Q: The target is the preprotein translocase subunit SecA from Lysinibacillus endophyticus.

Target sequence: MYAVHFYEKNNLILSQLLNEVPLEGAAIKIKGRKGTVLSVTDVDGYRYHIAVELEVKKKQAPVLSALDKKKRR

Starting minibinder: SDNFEFNEKQIDKIKSVKNLMIVVTMLMDVVAKHGGVPAYFRRELRRLRRKVKRLAKSGSKRAFRRIKREIKRVGRRLQRVIRRIKRNQ

Predicted starting complex, target first:
Amino acid sequence: MYAVHFYEKNNLILSQLLNEVPLEGAAIKIKGRKGTVLSVTDVDGYRYHIAVELEVKKKQAPVLSALDKKKRR
Amino acid sequence: SDNFEFNEKQIDKIKSVKNLMIVVTMLMDVVAKHGGVPAYFRRELRRLRRKVKRLAKSGSKRAFRRIKREIKRVGRRLQRVIRRIKRNQ
């Protein structure tokens, strides 16, 4: 059992207990955002700090409504 | 801002004093990393840490079960407080 803290750009975004520590380069998903493990730091054999890179929430599709109207004619 | 996930079922499965200490230490880290958490939590977690240390010496099964219940209660309350803090931000 390990205490795992995930960081995005030095901001703690998730803390949880895991039976296995994520490996560098692994694909992950945190709160619906996909990403990759950038680095794994062993603090004391039981606590780990995981730096991640997560997808940017993109998505303001403000034009989507207009496109929908055109498609429905 | 920061999130904390606490699963009481993981605590129920703990069979070692070492793993109890890991959980208490993680909860203390969570308290230290989040602003606005009442000081009560740090005091309670320090008290639990001392109880776990004494349990490592005594081996009492009754104390082991009691400490697990206390950890679950503190963790559950801490998760609720952090969610409330984030909702108000």

A: Every structure and outcome here is a computed prediction, with no experiment to confirm it.

Q: How does the binder fare with Gln10His and Val23Pro?

A: It ranks far worse than the start, and no reliable binding mode emerges. Gln10, in the first helix, originally hydrogen-bonds to the backbone of target Leu17, while Val23, in the second, rests against that leucine. Histidine may miss the bond, and proline probably distorts the helix.

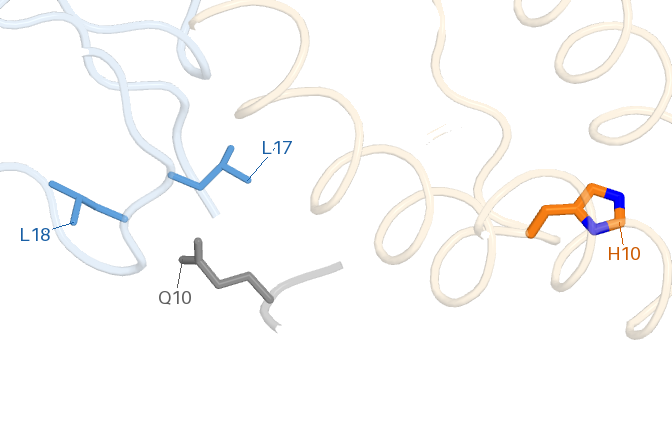
Gln10His overlaid on the earlier pose near target Leu17 and Leu18, with the old side chain gray, the new one orange and target residues blue. Throughout, dashed lines are the polar contacts of just the one model drawn; the text follows the consensus of the predictions, so the two can differ.

Q: What about Ser1Ala with Lys33Arg?

A: This candidate ranks worse, and its placement is uncertain. Ser1 has no lasting contact to lose, but Lys33, in the second helix, hydrogen-bonds to target Tyr7 and lies against Leu12. Arginine keeps the charge, though its broader tip may fit less well.

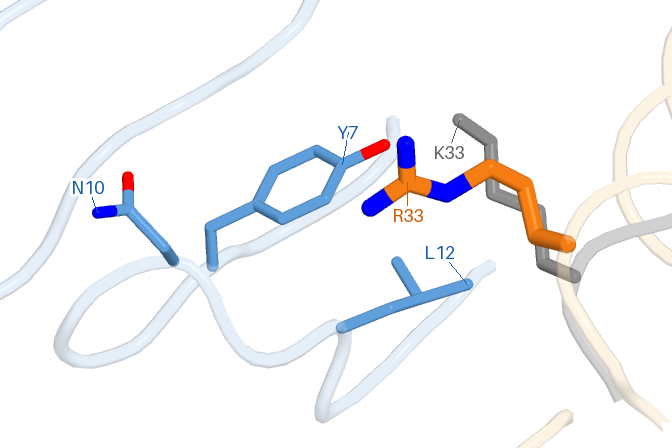
Lys33Arg with target Tyr7, Asn10 and Leu12.

Q: And Asp2Asn with Asn19Met?

A: A far weaker binder is expected, with no dependable pose. Asp2, in the opening loop, only grazes target Ile13, and Asn19, in the second helix, sits against target Met1. These modest contacts don't explain so large a drop.

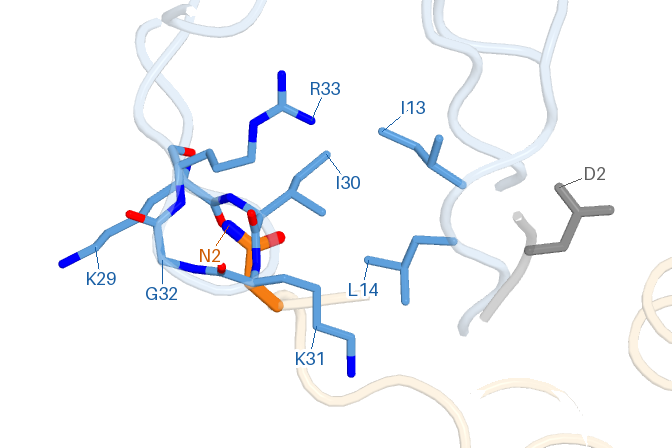
Asp2Asn overlaid on the earlier pose near target Ile13, Leu14 and Lys31.

Q: Suppose the substitutions are Phe4Asn and Val23Glu?

A: The candidate ranks far worse and cannot be placed with confidence. Phe4, in the opening loop, normally covers target Ser15. Both substitutions remove nonpolar surface, and glutamate would put a charge beside target Leu17, which is probably costly.

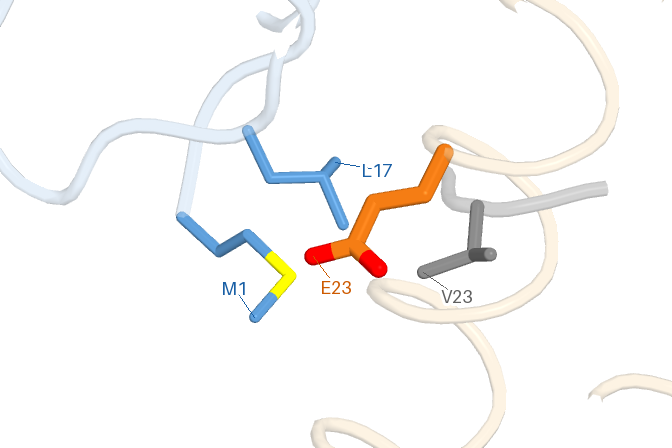
Val23Glu overlaid on the earlier pose near target Met1 and Leu17.

Q: How do Asn19Phe and Val23Leu do?

A: They rank far worse, leaving the pose unresolved. Both offer hydrophobic side chains to hydrophobic neighbors, target Met1 and Leu17, but both add bulk, so space may be tight.

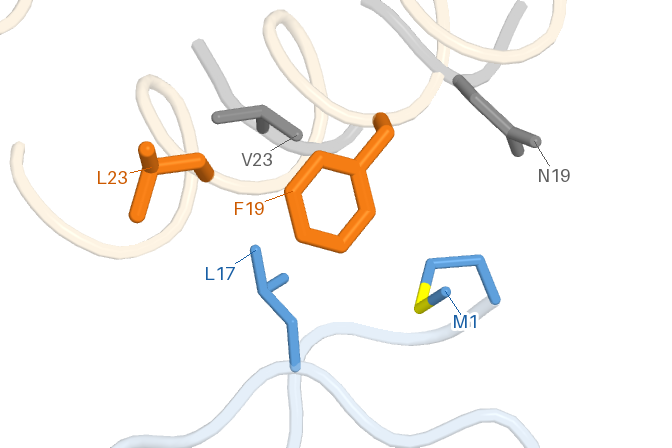
Val23Leu and Asn19Phe with target Met1 and Leu17.

Q: What happens with Gln10Ile and Ile22Glu?

A: The result is expected to be a much weaker binder, without a clear docking position. Isoleucine cannot make Gln10's hydrogen bond to target Leu17. Ile22, in the second helix, leans on target Tyr46, whose ring likely prefers a hydrocarbon to a carboxylate.

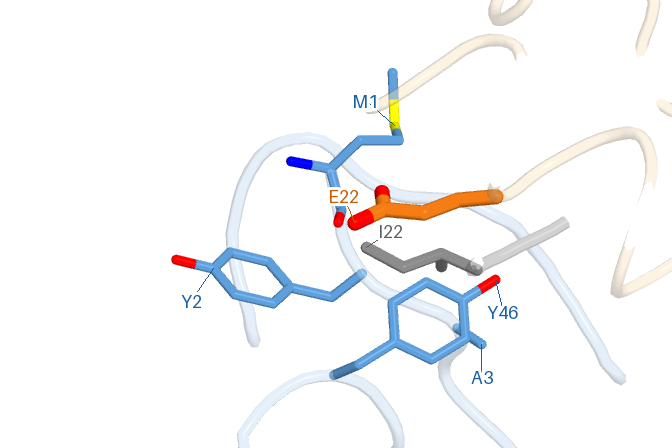
Ile22Glu with target Met1, Tyr2, Ala3 and Tyr46.

Q: And Asp2Gln with Asn19Leu?

A: This pair ranks far worse, and no trustworthy pose appears. Asp2's light touch on target Ile13 seems little to lose. Methionine, phenylalanine and now leucine at binder position 19 all accompany steep drops, suggesting that a small polar residue suits the spot beside target Met1.

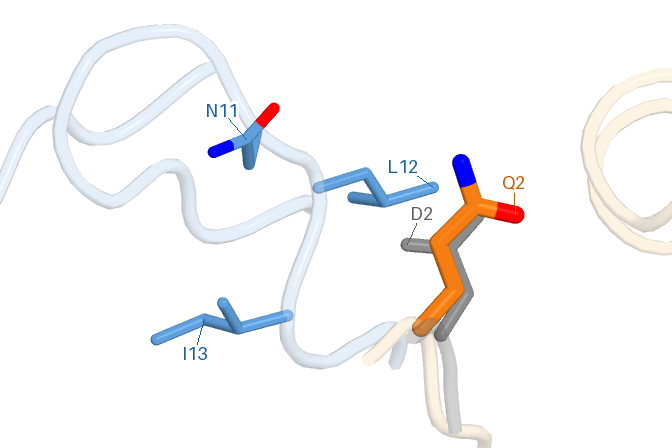
Asp2Gln with target Asn11, Leu12 and Ile13.

Q: What do Asn3Tyr and Asp29Leu give?

A: They give a candidate that ranks far worse, with an uncertain pose. Asn3 touches target Ile13 and pairs with the Ser15 backbone, where tyrosine may be too bulky. Asp29, in the second helix, hydrogen-bonds to target His5 and forms a salt bridge with Arg47, and leucine can do neither.

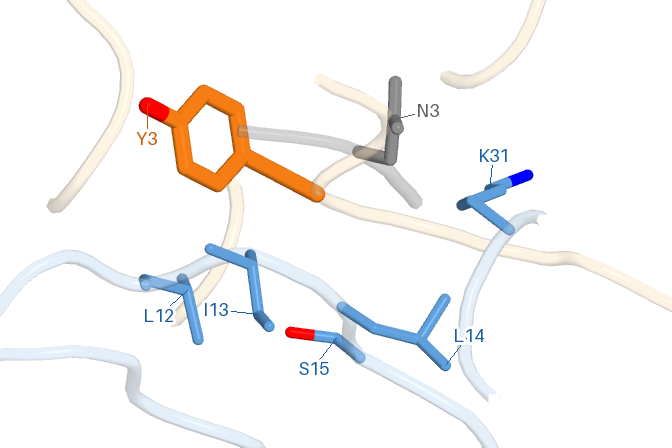
Asn3Tyr overlaid on the earlier pose near target Leu12, Ile13, Leu14, Ser15 and Lys31.

Q: How about Glu5Ser with Met26Phe?

A: This ranks far better and replaces the start as the best design so far. In the second helix, Met26 contacts target Ala3, Gln16 and Leu17. Phe26 keeps those and reaches His5 and Ser15, so its flat ring plausibly covers the strands more fully.

In the opening loop, Ser5 retains the backbone bond to target Ser15 but gives up Glu5's contact with Leu14, hydrogen bond to Gln16 and salt bridge with Lys31. Target Tyr46 also trades binder Lys18 for Thr25. Phenylalanine looks the likelier source of the gain, though it isn't isolated.

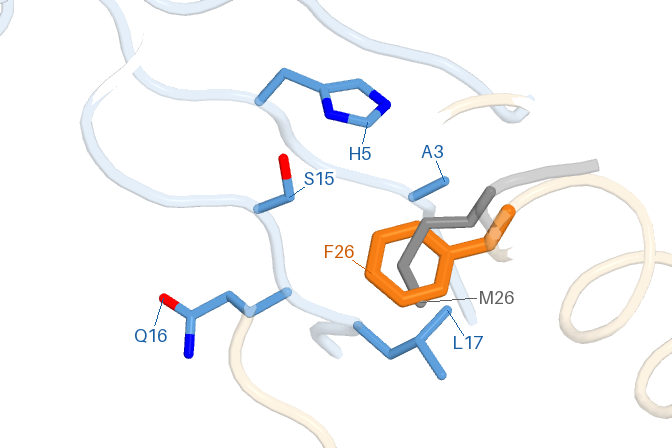
Met26Phe with target Ala3, His5, Ser15, Gln16 and Leu17.

Q: What if that design takes Gln10Leu and Lys33Glu?

A: It is expected to be a far weaker binder. Leu10 touches target Met1 and Leu17 but lacks glutamine's hydrogen bond. Glu33, shorter and oppositely charged, lets go of target His5, Tyr7 and Leu12. A new backbone hydrogen bond between binder Asp2 and target Lys31 apparently cannot compensate.

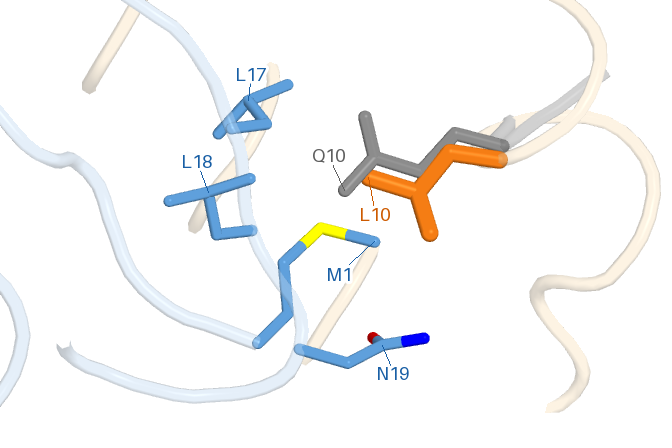
Gln10Leu, with the old binder overlaid on the new pose, near target Met1, Leu17, Leu18 and Asn19.

Q: And Asp2Glu with Arg69Lys?

A: The ranking is about level, so neither is kept. Both preserve charge. Asp2 rests against target Lys31, whereas Glu2 makes a backbone hydrogen bond with it. Position 69, in the fourth helix, has no lasting target contact either way. Target Tyr46 switches from binder Thr25 back to Lys18.

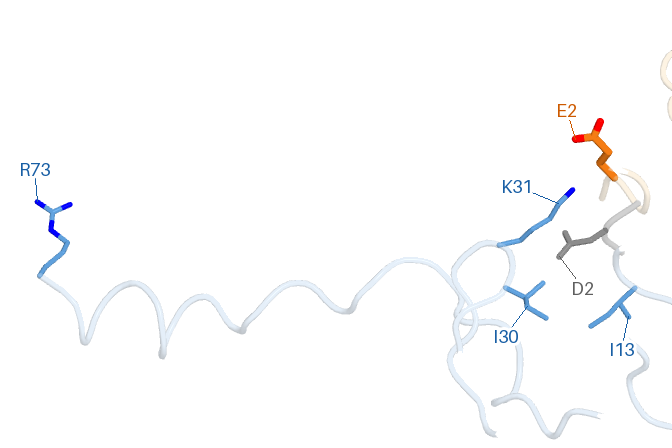
Asp2Glu with target Ile13, Ile30, Lys31 and Arg73.

Q: What comes of Asn19His and Asp29Ile?

A: The candidate ranks far worse than the best design so far and has no settled pose. Asn19 only brushes target Met1 here, and histidine is another larger replacement. Isoleucine, like leucine earlier, cannot form Asp29's salt bridge with target Arg47, a plausible cost.

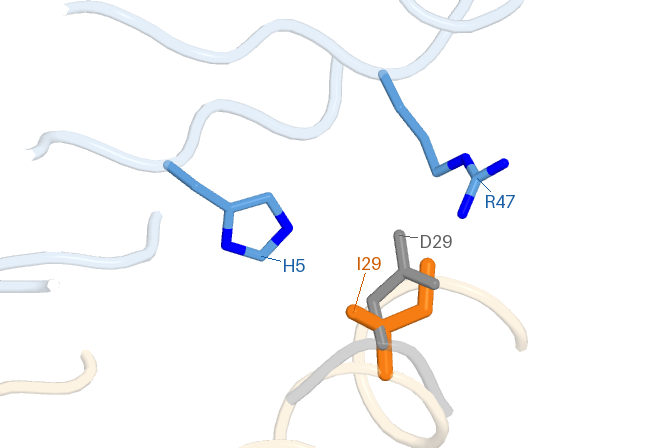
Asp29Ile with target His5 and Arg47.

Q: How do Asn3Pro and Met21Arg fare?

A: Together they are expected to make a stronger binder, now the best design so far. Position 3's backbone hydrogen bond moves from target Ile13 to Ser15, and proline may stiffen the loop for that pairing. Binder Ser1 and Asp2 pick up a contact and a backbone hydrogen bond, respectively, with target Lys31, while Lys18 again replaces Thr25 against target Tyr46. Position 21, in the second helix, has no lasting target contact before or after, though arginine could help indirectly.

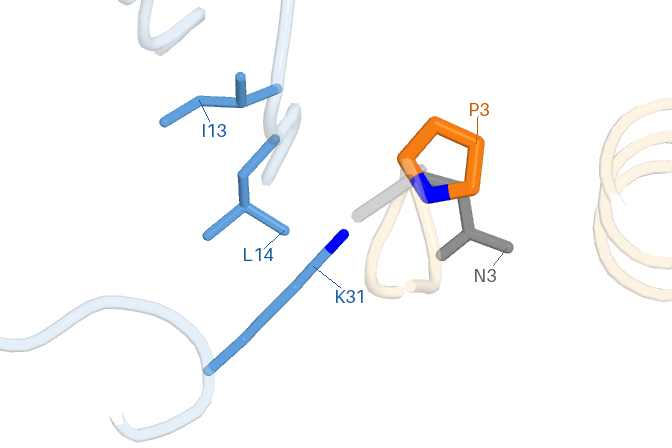
Asn3Pro with target Ile13, Leu14 and Lys31.

Q: What about Ser5Glu with His34Ile?

A: This ranks better and becomes the best design so far. The restored Glu5 keeps the backbone bond to target Ser15, and its longer side chain lies along Gln16 and hydrogen-bonds to it. Ile34, in a loop, only skims target Leu12, as histidine does, and binder Ser1 leaves target Lys31. The contacts point to glutamate, but isoleucine may contribute.

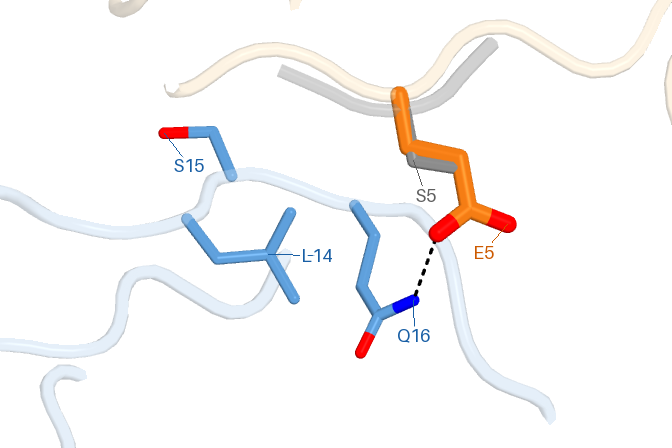
Ser5Glu with target Leu14, Ser15 and Gln16.

Q: And Pro3Ala with Phe26Met?

A: A far weaker binder is expected. Ala3 loses the backbone bond to target Ser15 and hardly reaches Ile13, while Met26 gives up the ring's contact with target His5. Binder Asp2 releases target Lys31, and binder Lys33 releases target His5 and Tyr7. Binder Ile22 gains target Ala3 and binder Asp29 hydrogen-bonds to target His5, apparently too little in return. The drop fits a role for proline, phenylalanine or both.

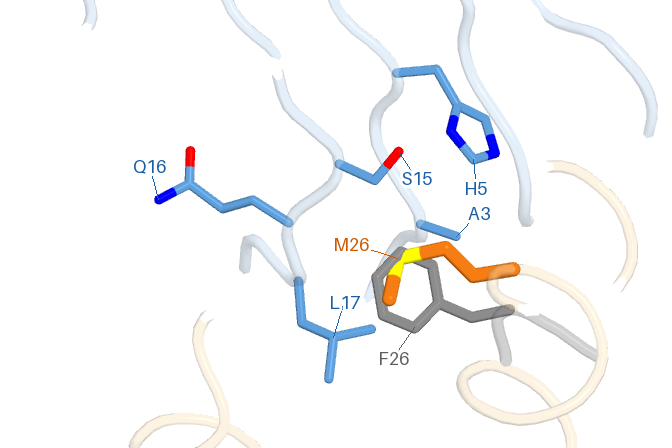
Phe26Met with target Ala3, His5, Ser15, Gln16 and Leu17.

Q: What happens with Glu5Leu and Lys33Gln?

A: The candidate ranks worse. Leu5 keeps the backbone bond to target Ser15 and still touches Gln16, but cannot hydrogen-bond to it. Gln33 holds target Tyr7 and Leu12, yet loses lysine's charge and its contact with His5. Either change could be responsible.

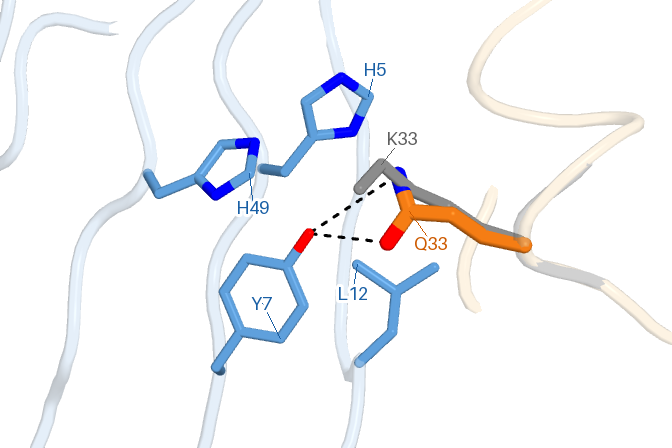
Lys33Gln with target His5, Tyr7, Leu12 and His49.

Q: Which design comes out best overall?

A: The one carrying Asn3Pro, Met21Arg, Met26Phe and His34Ile, with Glu5 restored. It ranks far better than the start, and its interface is predicted with confidence.

Final sequence: SDPFEFNEKQIDKIKSVKNLRIVVTFLMDVVAKIGGVPAYFRRELRRLRRKVKRLAKSGSKRAFRRIKREIKRVGRRLQRVIRRIKRNQ

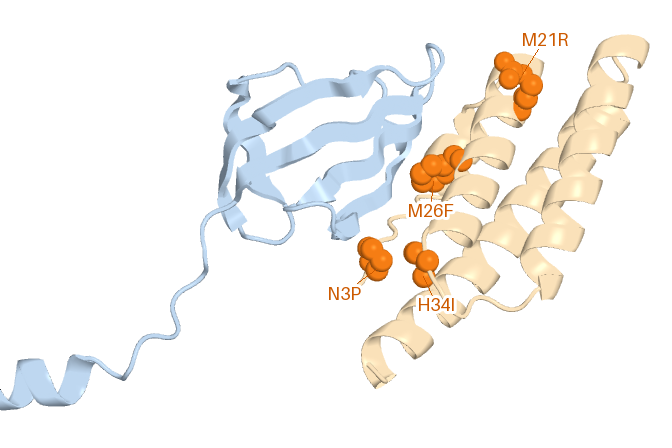
The whole final complex, with the target pale blue, the binder pale orange and side chains that differ from the start as orange spheres.

Q: What does this target want from a binder?

A: The predictions favor an aromatic ring at binder position 26, spread over target Ala3, His5, Ser15, Gln16 and Leu17. They also favor a loop paired with the target Ser15 backbone, with proline at 3 and glutamate at 5 reaching target Gln16.

Around these, they favor Gln10 bonding to the target Leu17 backbone, Asp29 pairing with target Arg47, and Lys33 spanning target His5, Tyr7 and Leu12. Hydrophobic Ile22 and compact Val23 suit target Tyr46 and Leu17, respectively.

They disfavor larger residues at binder position 19, proline, charge or extra bulk at 23, an acid at 22, hydrophobic replacements at 10 or 29, and arginine, glutamate or glutamine at 33. Because the substitutions come in pairs, each single-position preference remains an inference.